Biochemist: The target is a DUF2513 domain-containing protein from an unclassified Bradyrhizobium: MTRNMDTIRTLLLRLEALPIPTGAPFVLIDGNSEGVKVLADEDPRDLTYHLGLLKDKGLITSPGTNNMDSRIRFSGLSWDGYDFLDSVRDDKIWLKTKGAVERAGGFTLDLIIDLAKGFLKKQIENQTGIKL

The starting nanobody is: QVQLQESGGGLVQAGGSLRLSCTTSGLDISKASLSWFRQAPGEEREFVGAIIWGEPDPDYADSVKGRFTISRDNAKNTFYLQMNSLKTEDTAVYYCAATTGSTWLLEPELDYWGQGTQVTVSS

The two are predicted to dock like this:
Amino acid sequence: MTRNMDTIRTLLLRLEALPIPTGAPFVLIDGNSEGVKVLADEDPRDLTYHLGLLKDKGLITSPGTNNMDSRIRFSGLSWDGYDFLDSVRDDKIWLKTKGAVERAGGFTLDLIIDLAKGFLKKQIENQTGIKL
Amino acid sequence: QVQLQESGGGLVQAGGSLRLSCTTSGLDISKASLSWFRQAPGEEREFVGAIIWGEPDPDYADSVKGRFTISRDNAKNTFYLQMNSLKTEDTAVYYCAATTGSTWLLEPELDYWGQGTQVTVSS
Repeated sequence: MTRNMDTIRTLLLRLEALPIPTGAPFVLIDGNSEGVKVLADEDPRDLTYHLGLLKDKGLITSPGTNNMDSRIRFSGLSWDGYDFLDSVRDDKIWLKTKGAVERAGGFTLDLIIDLAKGFLKKQIENQTGIKL
Repeated sequence: QVQLQESGGGLVQAGGSLRLSCTTSGLDISKASLSWFRQAPGEEREFVGAIIWGEPDPDYADSVKGRFTISRDNAKNTFYLQMNSLKTEDTAVYYCAATTGSTWLLEPELDYWGQGTQVTVSS
């Protein structure tokens, strides 16, 4: 299993849209869950691996500590999860960010966020004429 | 054919107690996740509590935590919602639900649902 930043972004988009029932403290998900696995050719084991990375990096909120299996308690995106996702939500920004990351040879989430924010700032400057 | 049927609803005074039962047939509840939901008129259906298969402790909505307890009797193929210290805002139709899947979402994609039983809490 290898970290894939396209998968990280895709999962955050899907998890943002995941319906959590009114009053529920969390839902229990893995790479097989509806709304997590969307395409038939996606590997549920790879999706489960990436859900674990989202939890470990604090990009999602996962209440509780005593989960004895690969299922993840999910209660929403964290502030850091939203900050990352909002930086890379635009497809053009994401493509530029991936290109820069590949040329640099990889690849922390902080570097990806910084690159994406830089491209977004330049796009705003080009569109408005305001220097940020 | 899996069937779930709630019983034990009724009228109760605020501060009182009531026990709901969900009798199941065609389902081995020892291998299922078991849930209670409720819906008041004009409101969205909301989660009350669950026993999740493979998890050691039940989980509850904040609004009922400490007052409601879920339990099950595998020999009778029945699970329960014990409701204590009832409030007028607990008035709703209560539904039991179950799923046998390896993952669990709280949403209406639960595999099996009962028909509901009315609980009315008067002041």

Structural biologist: Every structure and binding outcome here is predicted, with no measurement behind it.

Biochemist: I'm tempted to drop p.Leu105Ile, numbering sequentially along the nanobody. Would I miss a better binder?

Structural biologist: No, predicted binding falls sharply. Leu105, in CDR3, rests against Val27 on a target strand. Isoleucine branches closer to the backbone, which may fit this version of the loop poorly, but the variant has no reliable pose to check.

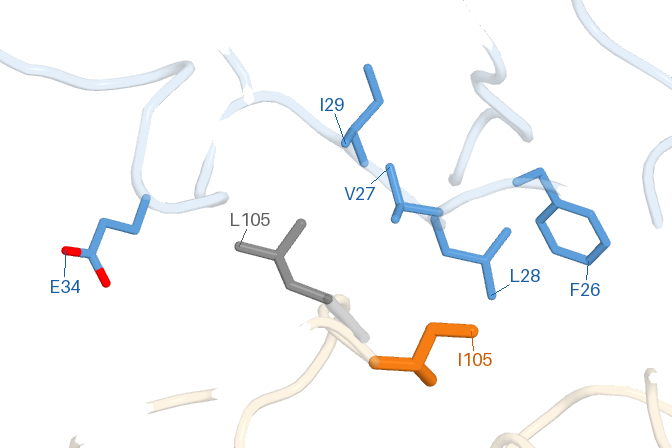
The p.Leu105Ile change, old side chain gray and new orange, with target Phe26, Val27, Leu28 and Ile29 in blue. These views use one predicted model apiece and draw its polar contacts as dashes; the text follows the consensus of the predictions, so the two can differ.

Biochemist: I'm planning p.Trp53Ser/p.Leu105Phe. What happens to binding?

Structural biologist: It is predicted to decrease. In CDR2, serine keeps Trp53's backbone hydrogen bond to target Arg71. Phe105, however, leaves target Val27 and only grazes Leu28. That lost packing may be the cost, though the changes aren't separated.

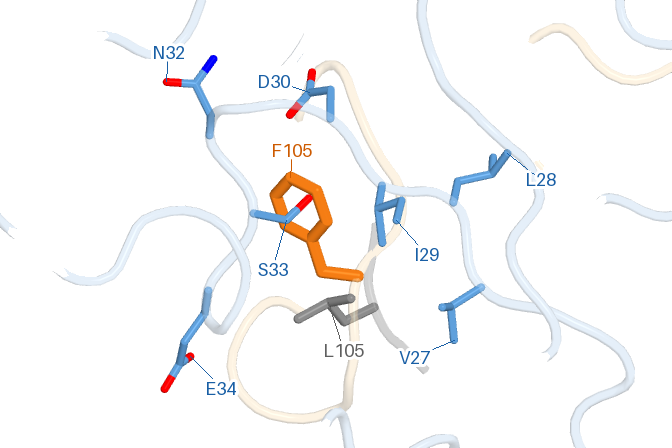
The p.Leu105Phe change with target Val27, Leu28 and Ile29.

Biochemist: Rank p.Ile52Leu/p.Gly54Thr against the best design so far. Which binds more strongly?

Structural biologist: The starting design, by a wide predicted margin. Its CDR2 sets Ile52 against target Phe26, while Gly54 brushes target Arg71. The variant cannot be placed confidently, so either change could be responsible.

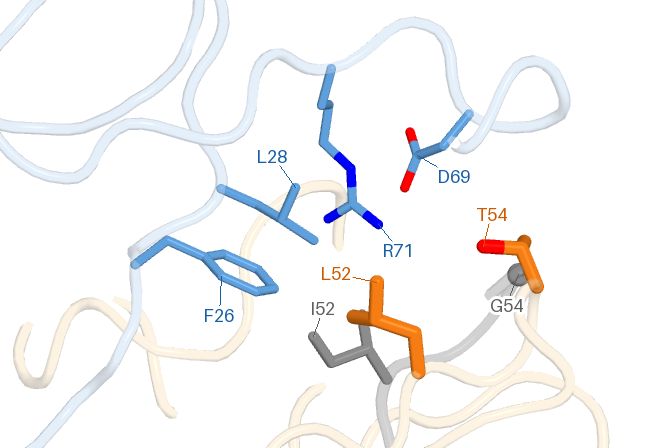
The p.Ile52Leu/p.Gly54Thr changes with target Phe26, Leu28, Asp69 and Arg71.

Biochemist: Is p.Leu105Gly a stronger binder than the starting design?

Structural biologist: No, it is modelled as far weaker, with no dependable pose. Glycine removes the side chain that covers target Val27 and probably loosens CDR3 too.

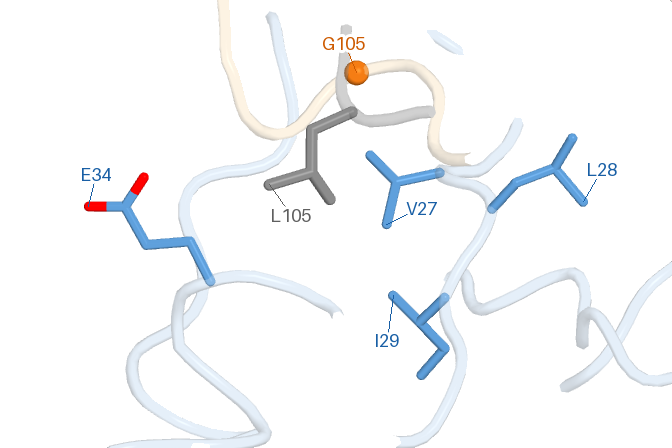
The p.Leu105Gly change with target Val27, Leu28, Ile29 and Glu34.

Biochemist: I only have budget for improvements. Does p.Gly54Thr alone qualify?

Structural biologist: It doesn't; computed binding drops steeply, and no convincing pose emerges. Gly54's light contact with target Arg71 hardly explains that. Perhaps CDR2 needs glycine's backbone freedom, or lacks room for a side chain there.

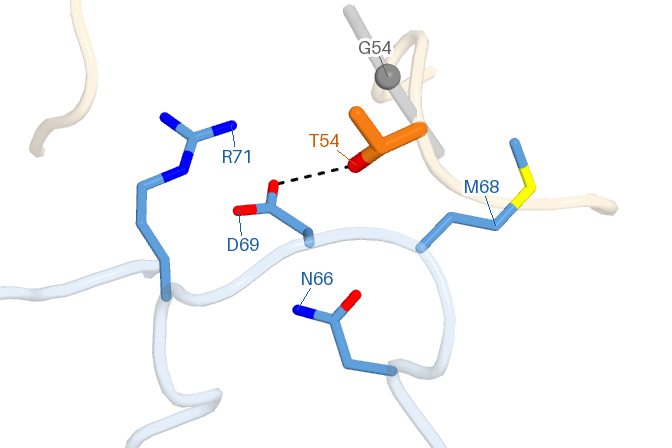
The p.Gly54Thr change with target Asn66, Met68, Asp69 and Arg71.

Biochemist: Does p.Leu106Lys/p.Glu109Asp do anything to binding at all?

Structural biologist: Yes, it greatly weakens predicted binding. In CDR3, Leu106 lies against target Val27, and Glu109 sits near the similarly charged target Glu34. Lysine would bring charge into a hydrophobic contact, while aspartate stays negative. Without a trustworthy pose, the cause remains conjecture.

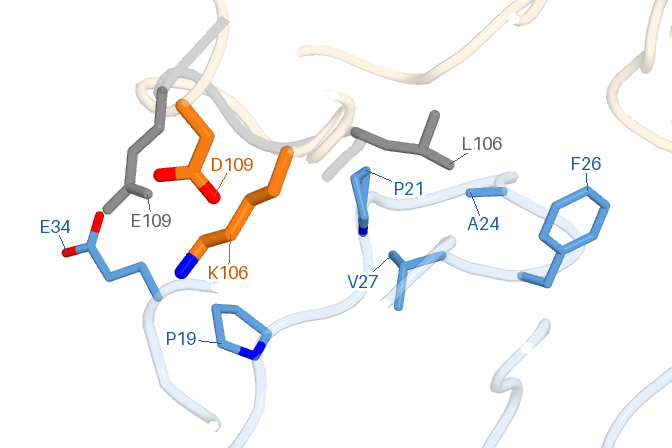
The p.Leu106Lys/p.Glu109Asp variant laid onto the earlier design's pose, with target Pro19, Pro21, Val27 and Glu34.

Biochemist: If I drop p.Asp59Glu/p.Glu107Gln, do I miss a better binder?

Structural biologist: No, it is expected to bind about the same. The longer Glu59 in CDR2 keeps aspartate's contact with target Phe26 and adds Pro25. Gln107 in CDR3 skims target Asn32, Ser33 and Glu34, where glutamate had no steady partner. Elsewhere, binder Phe37 meets target Pro21 and binder Ser102 hydrogen-bonds to target Asp30. Extra contacts needn't bring a gain, and the starting design stays.

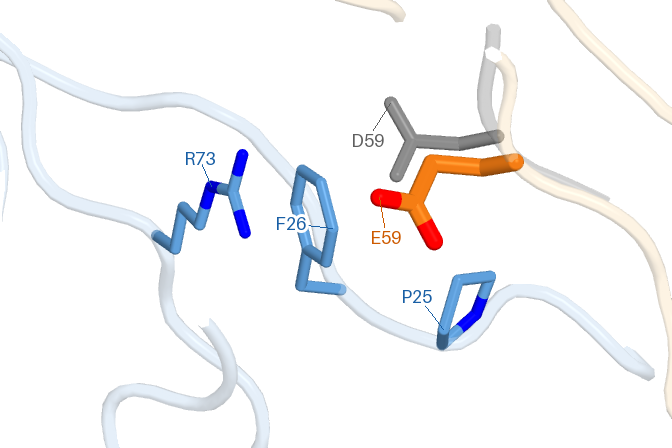
The p.Asp59Glu change with target Pro25, Phe26 and Arg73.

Biochemist: Suppose I introduce p.Gly54Tyr/p.Thr103Gln. What happens?

Structural biologist: Predicted binding decreases drastically, leaving no credible pose. Thr103, in CDR3, only lightly touches target Leu28, Asp30 and Ser33. The result fits a need for glycine at binder position 54, though glutamine could contribute.

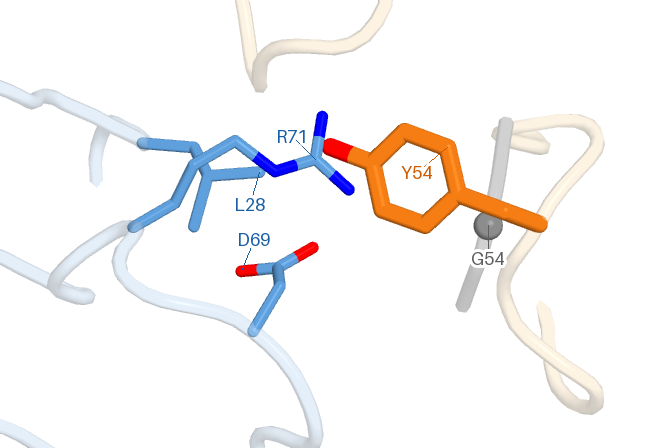
The p.Gly54Tyr change laid onto the earlier design's pose, with target Leu28, Asp69 and Arg71.

Biochemist: Which binds more strongly, p.Glu55Phe/p.Asp59Glu or the best design so far?

Structural biologist: The best design so far, according to the predictions. Its CDR2 Glu55 forms salt bridges with target Arg71 and Arg73, despite nearby target Asp69. Phenylalanine instead leans on target Phe26, Leu28 and Arg73, while Glu59 retains the Phe26 contact. I suspect the new packing doesn't repay the lost charge pairing, but neither change is isolated.

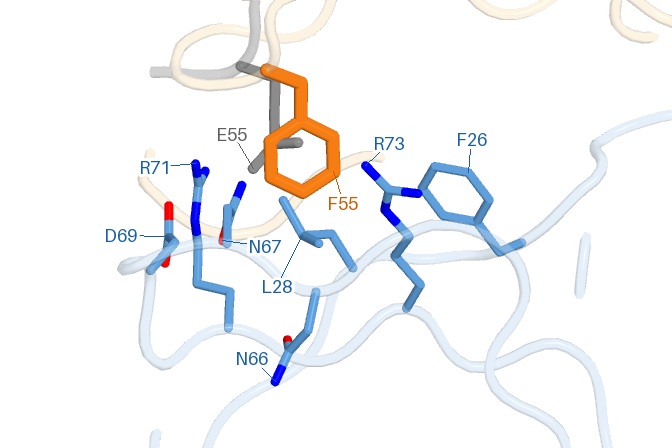
The p.Glu55Phe change with target Phe26, Leu28, Asp69, Arg71 and Arg73.

Biochemist: Is p.Trp53Glu/p.Trp104Ala stronger than the best design so far?

Structural biologist: Yes, it is predicted to be stronger, and both changes carry forward. Glu53 keeps the backbone hydrogen bond to target Arg71. In CDR3, Ala104 gives up tryptophan's contact with target Phe26 but retains both packing and backbone pairing with Leu28. Binder Leu105 now reaches Phe26, and binder Phe37 and Ser102 engage target Pro21 and Asp30, respectively. Less bulk may let CDR3 settle against the strand, though the credit belongs to the pair.

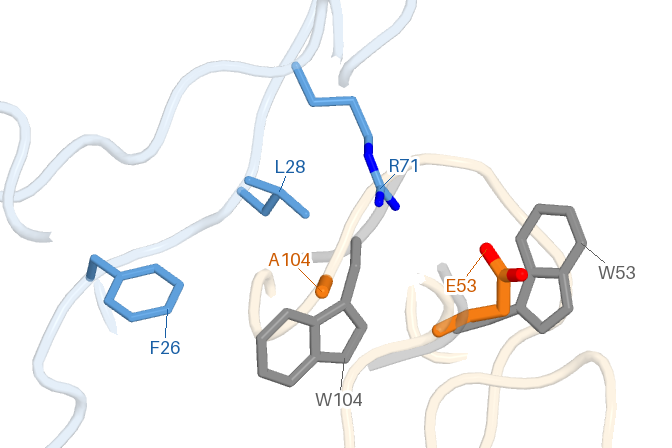
The p.Trp53Glu/p.Trp104Ala changes with target Phe26, Leu28 and Arg71.

Biochemist: My budget covers only better binders. Does p.Pro108Glu qualify?

Structural biologist: It doesn't; computed binding is flat, so proline stays. Pro108, in CDR3, just grazes target Glu34, and glutamate finds no lasting partner, so apparently little is lost or gained.

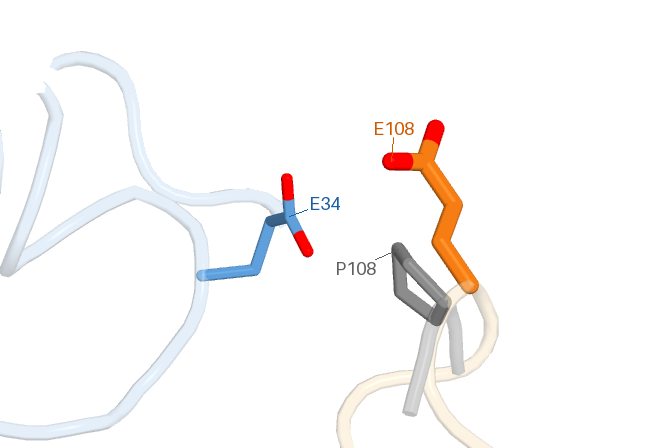
The p.Pro108Glu change with target Glu34.

Biochemist: Does p.Asp59Tyr/p.Ser102Tyr affect binding at all?

Structural biologist: Yes, modelled binding is much weaker, and the pose becomes uncertain. Asp59 sits against target Phe26, while Ser102 in CDR3 hydrogen-bonds to target Asp30 and has a backbone hydrogen bond to Arg71. The large rings may crowd these sites, but I can't say which matters.

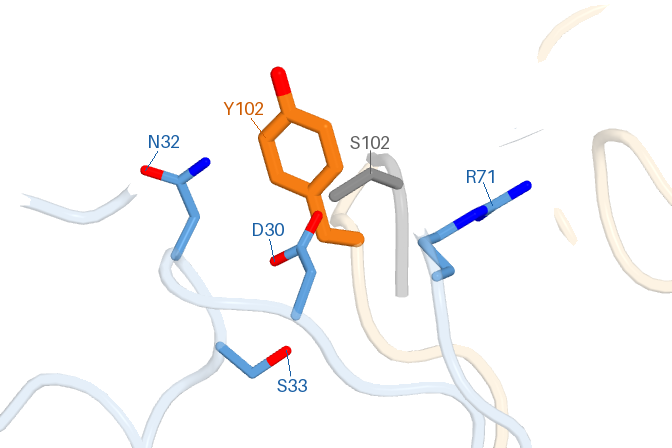
The p.Ser102Tyr change with target Asp30, Asn32, Ser33 and Arg71.

Biochemist: I'm tempted to skip p.Leu105Ile on the current design. Would I miss a better binder?

Structural biologist: Yes, keep it; predicted binding improves, making this the best design so far. Both leucine and isoleucine contact target Phe26 and Val27, so those contacts don't explain the gain. The same change fares very badly in the starting design, so its effect depends on p.Trp53Glu/p.Trp104Ala. Perhaps the smaller neighbour at 104 accommodates isoleucine's branching.

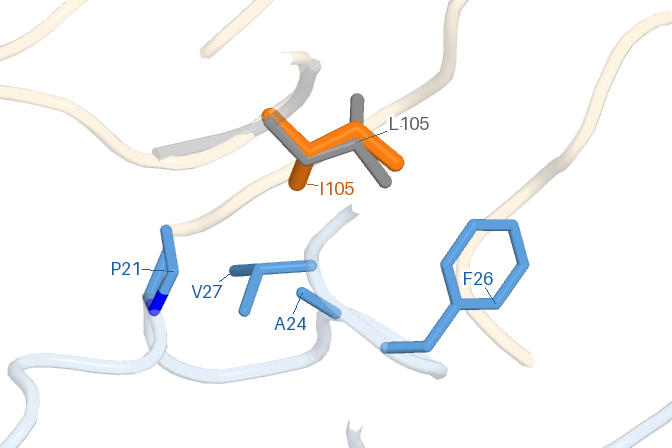
The p.Leu105Ile change with target Pro21, Ala24, Phe26 and Val27.

Biochemist: I'm planning p.Gly101Lys/p.Thr103Ser. What happens to binding?

Structural biologist: It is expected to increase, and both CDR3 changes are kept. Neither glycine nor lysine at 101 holds a target contact. Thr103 by now hydrogen-bonds to target Ser33, whereas serine merely brushes Ser33 and Leu28. Binder Pro108 does gain packing against target Glu34, so the benefit may come indirectly, through loop shape.

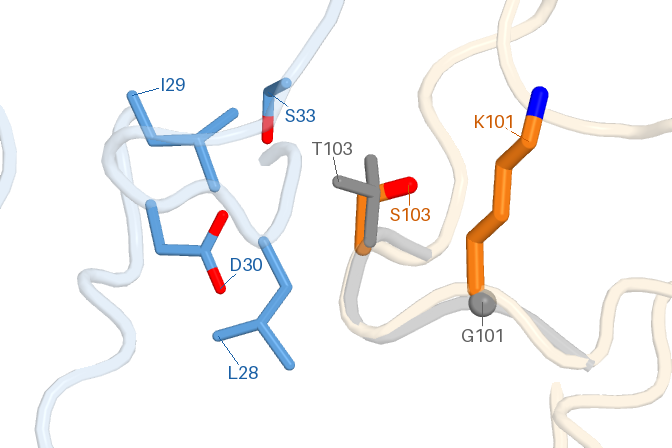
The p.Gly101Lys/p.Thr103Ser changes with target Leu28, Ile29, Asp30 and Ser33.

Biochemist: How does p.Ile52Glu rank against the best design so far?

Structural biologist: Far lower in predicted binding. Glu52 contacts target Leu28 instead of Phe26, and binder Ala104 loses its packing and backbone pairing with Leu28. New contacts, including a salt bridge from binder Lys101 to target Glu34, don't compensate. A charge on this hydrophobic patch seems to disturb the neighbouring strand pairing.

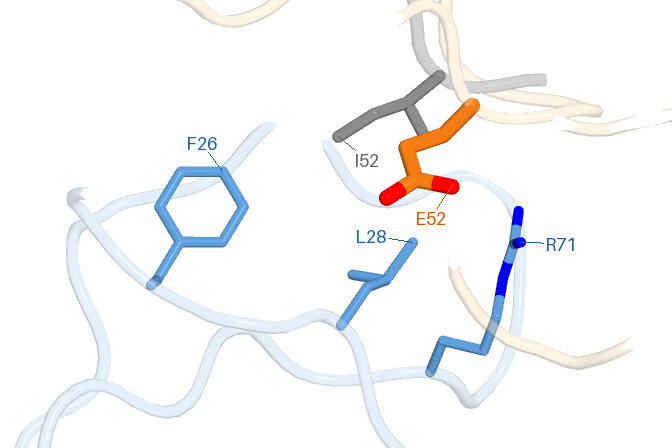
The p.Ile52Glu change with target Phe26, Leu28 and Arg71.

Biochemist: Is p.Asp59Glu/p.Ala104Gly a stronger binder?

Structural biologist: No, it is computed to be much weaker. Glu59 still touches target Phe26, but Gly104 loses alanine's hold on target Leu28, backbone bond included. Binder Ile52 and Ile105 also come away from Phe26. Glycine may be too flexible to maintain the pairing, although Glu59 could share the blame.

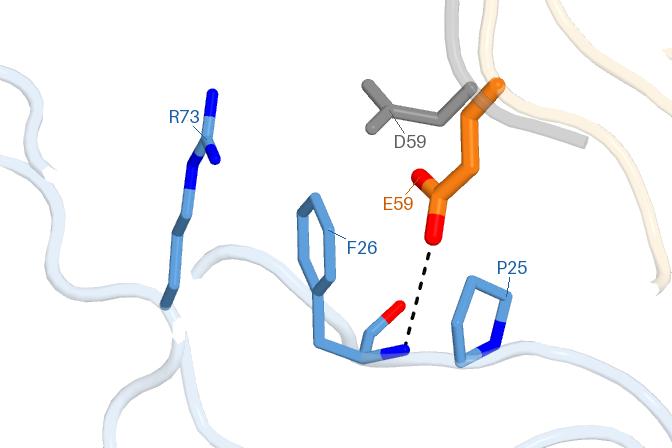
The p.Asp59Glu change with target Pro25, Phe26 and Arg73.

Biochemist: Does p.Ser102Arg qualify for my improvements-only budget?

Structural biologist: It doesn't; predicted binding is level, so serine stays. Arginine turns the hydrogen bond with target Asp30 into a salt bridge, bonds to target Asp69's backbone and keeps the backbone bond to target Arg71. It also lies against that positively charged Arg71, and repulsion may cancel the gains.

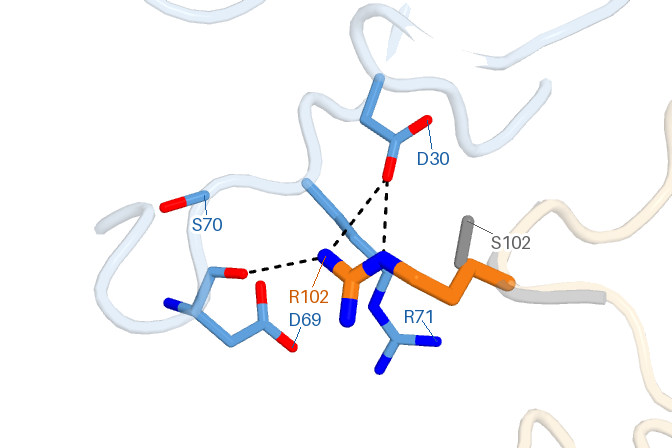
The p.Ser102Arg change with target Asp30, Asp69, Ser70 and Arg71.

Biochemist: Does p.Glu53Trp/p.Pro108Ala do anything to binding?

Structural biologist: Not really; it is modelled as neutral and isn't kept. Trp53 preserves the backbone bond to target Arg71. Ala108 keeps proline's contact with target Glu34, but it and binder Leu106 both lose target Pro19. Tolerance of the restored tryptophan hints that Ala104 matters more in the earlier pair, without proving it.

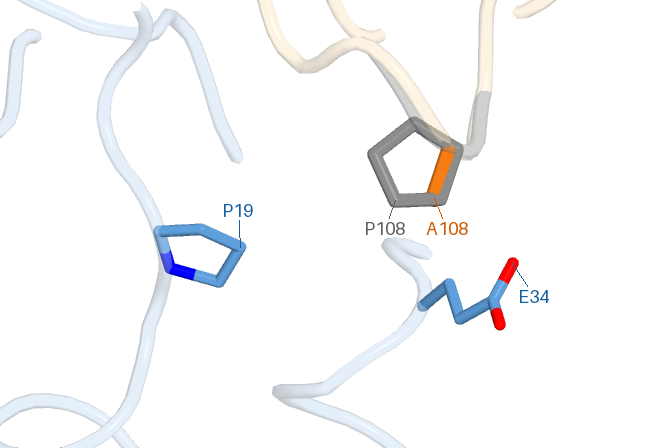
The p.Pro108Ala change with target Pro19 and Glu34.

Biochemist: Which design is best overall?

Structural biologist: The one carrying p.Trp53Glu/p.Gly101Lys/p.Thr103Ser/p.Trp104Ala/p.Leu105Ile. It has a confidently modelled interface and is predicted to bind far better than the start: QVQLQESGGGLVQAGGSLRLSCTTSGLDISKASLSWFRQAPGEEREFVGAIIEGEPDPDYADSVKGRFTISRDNAKNTFYLQMNSLKTEDTAVYYCAATTKSSAILEPELDYWGQGTQVTVSS

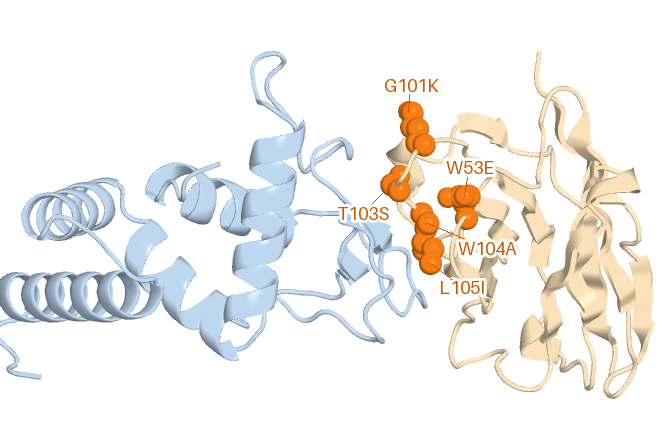
The final complex, target pale blue and binder pale orange, with side chains that differ from the start as orange spheres.

Biochemist: So what does this target want from a binder?

Structural biologist: The predictions favor aliphatic side chains over target Phe26 and Val27, supplied by binder Ile52, Ile105 and Leu106, beside a small Ala104 whose backbone pairs with target Leu28. Isoleucine at 105 is favored only with the changes at 53 and 104 already in place.

Around that core, they favor acidic Glu55 facing target Arg73, small polar Ser102 facing target Asp30, and glycine at 54. Lys101 and Ser103 help as a pair, for unclear reasons. The framework participates too: Phe37, Glu44, Glu46, Phe47 and Ala61 hold the target loop from Pro21 to Pro25, though no variant tests them.

Binder positions 53, 107 and 108 look tolerant. The predictions argue against charge at 52, larger residues at 54 and glycine at 105. From paired changes, and so less certainly, they also disfavor lysine at 106, glycine at 104, and aromatic rings at 55, 59, 102 or 105.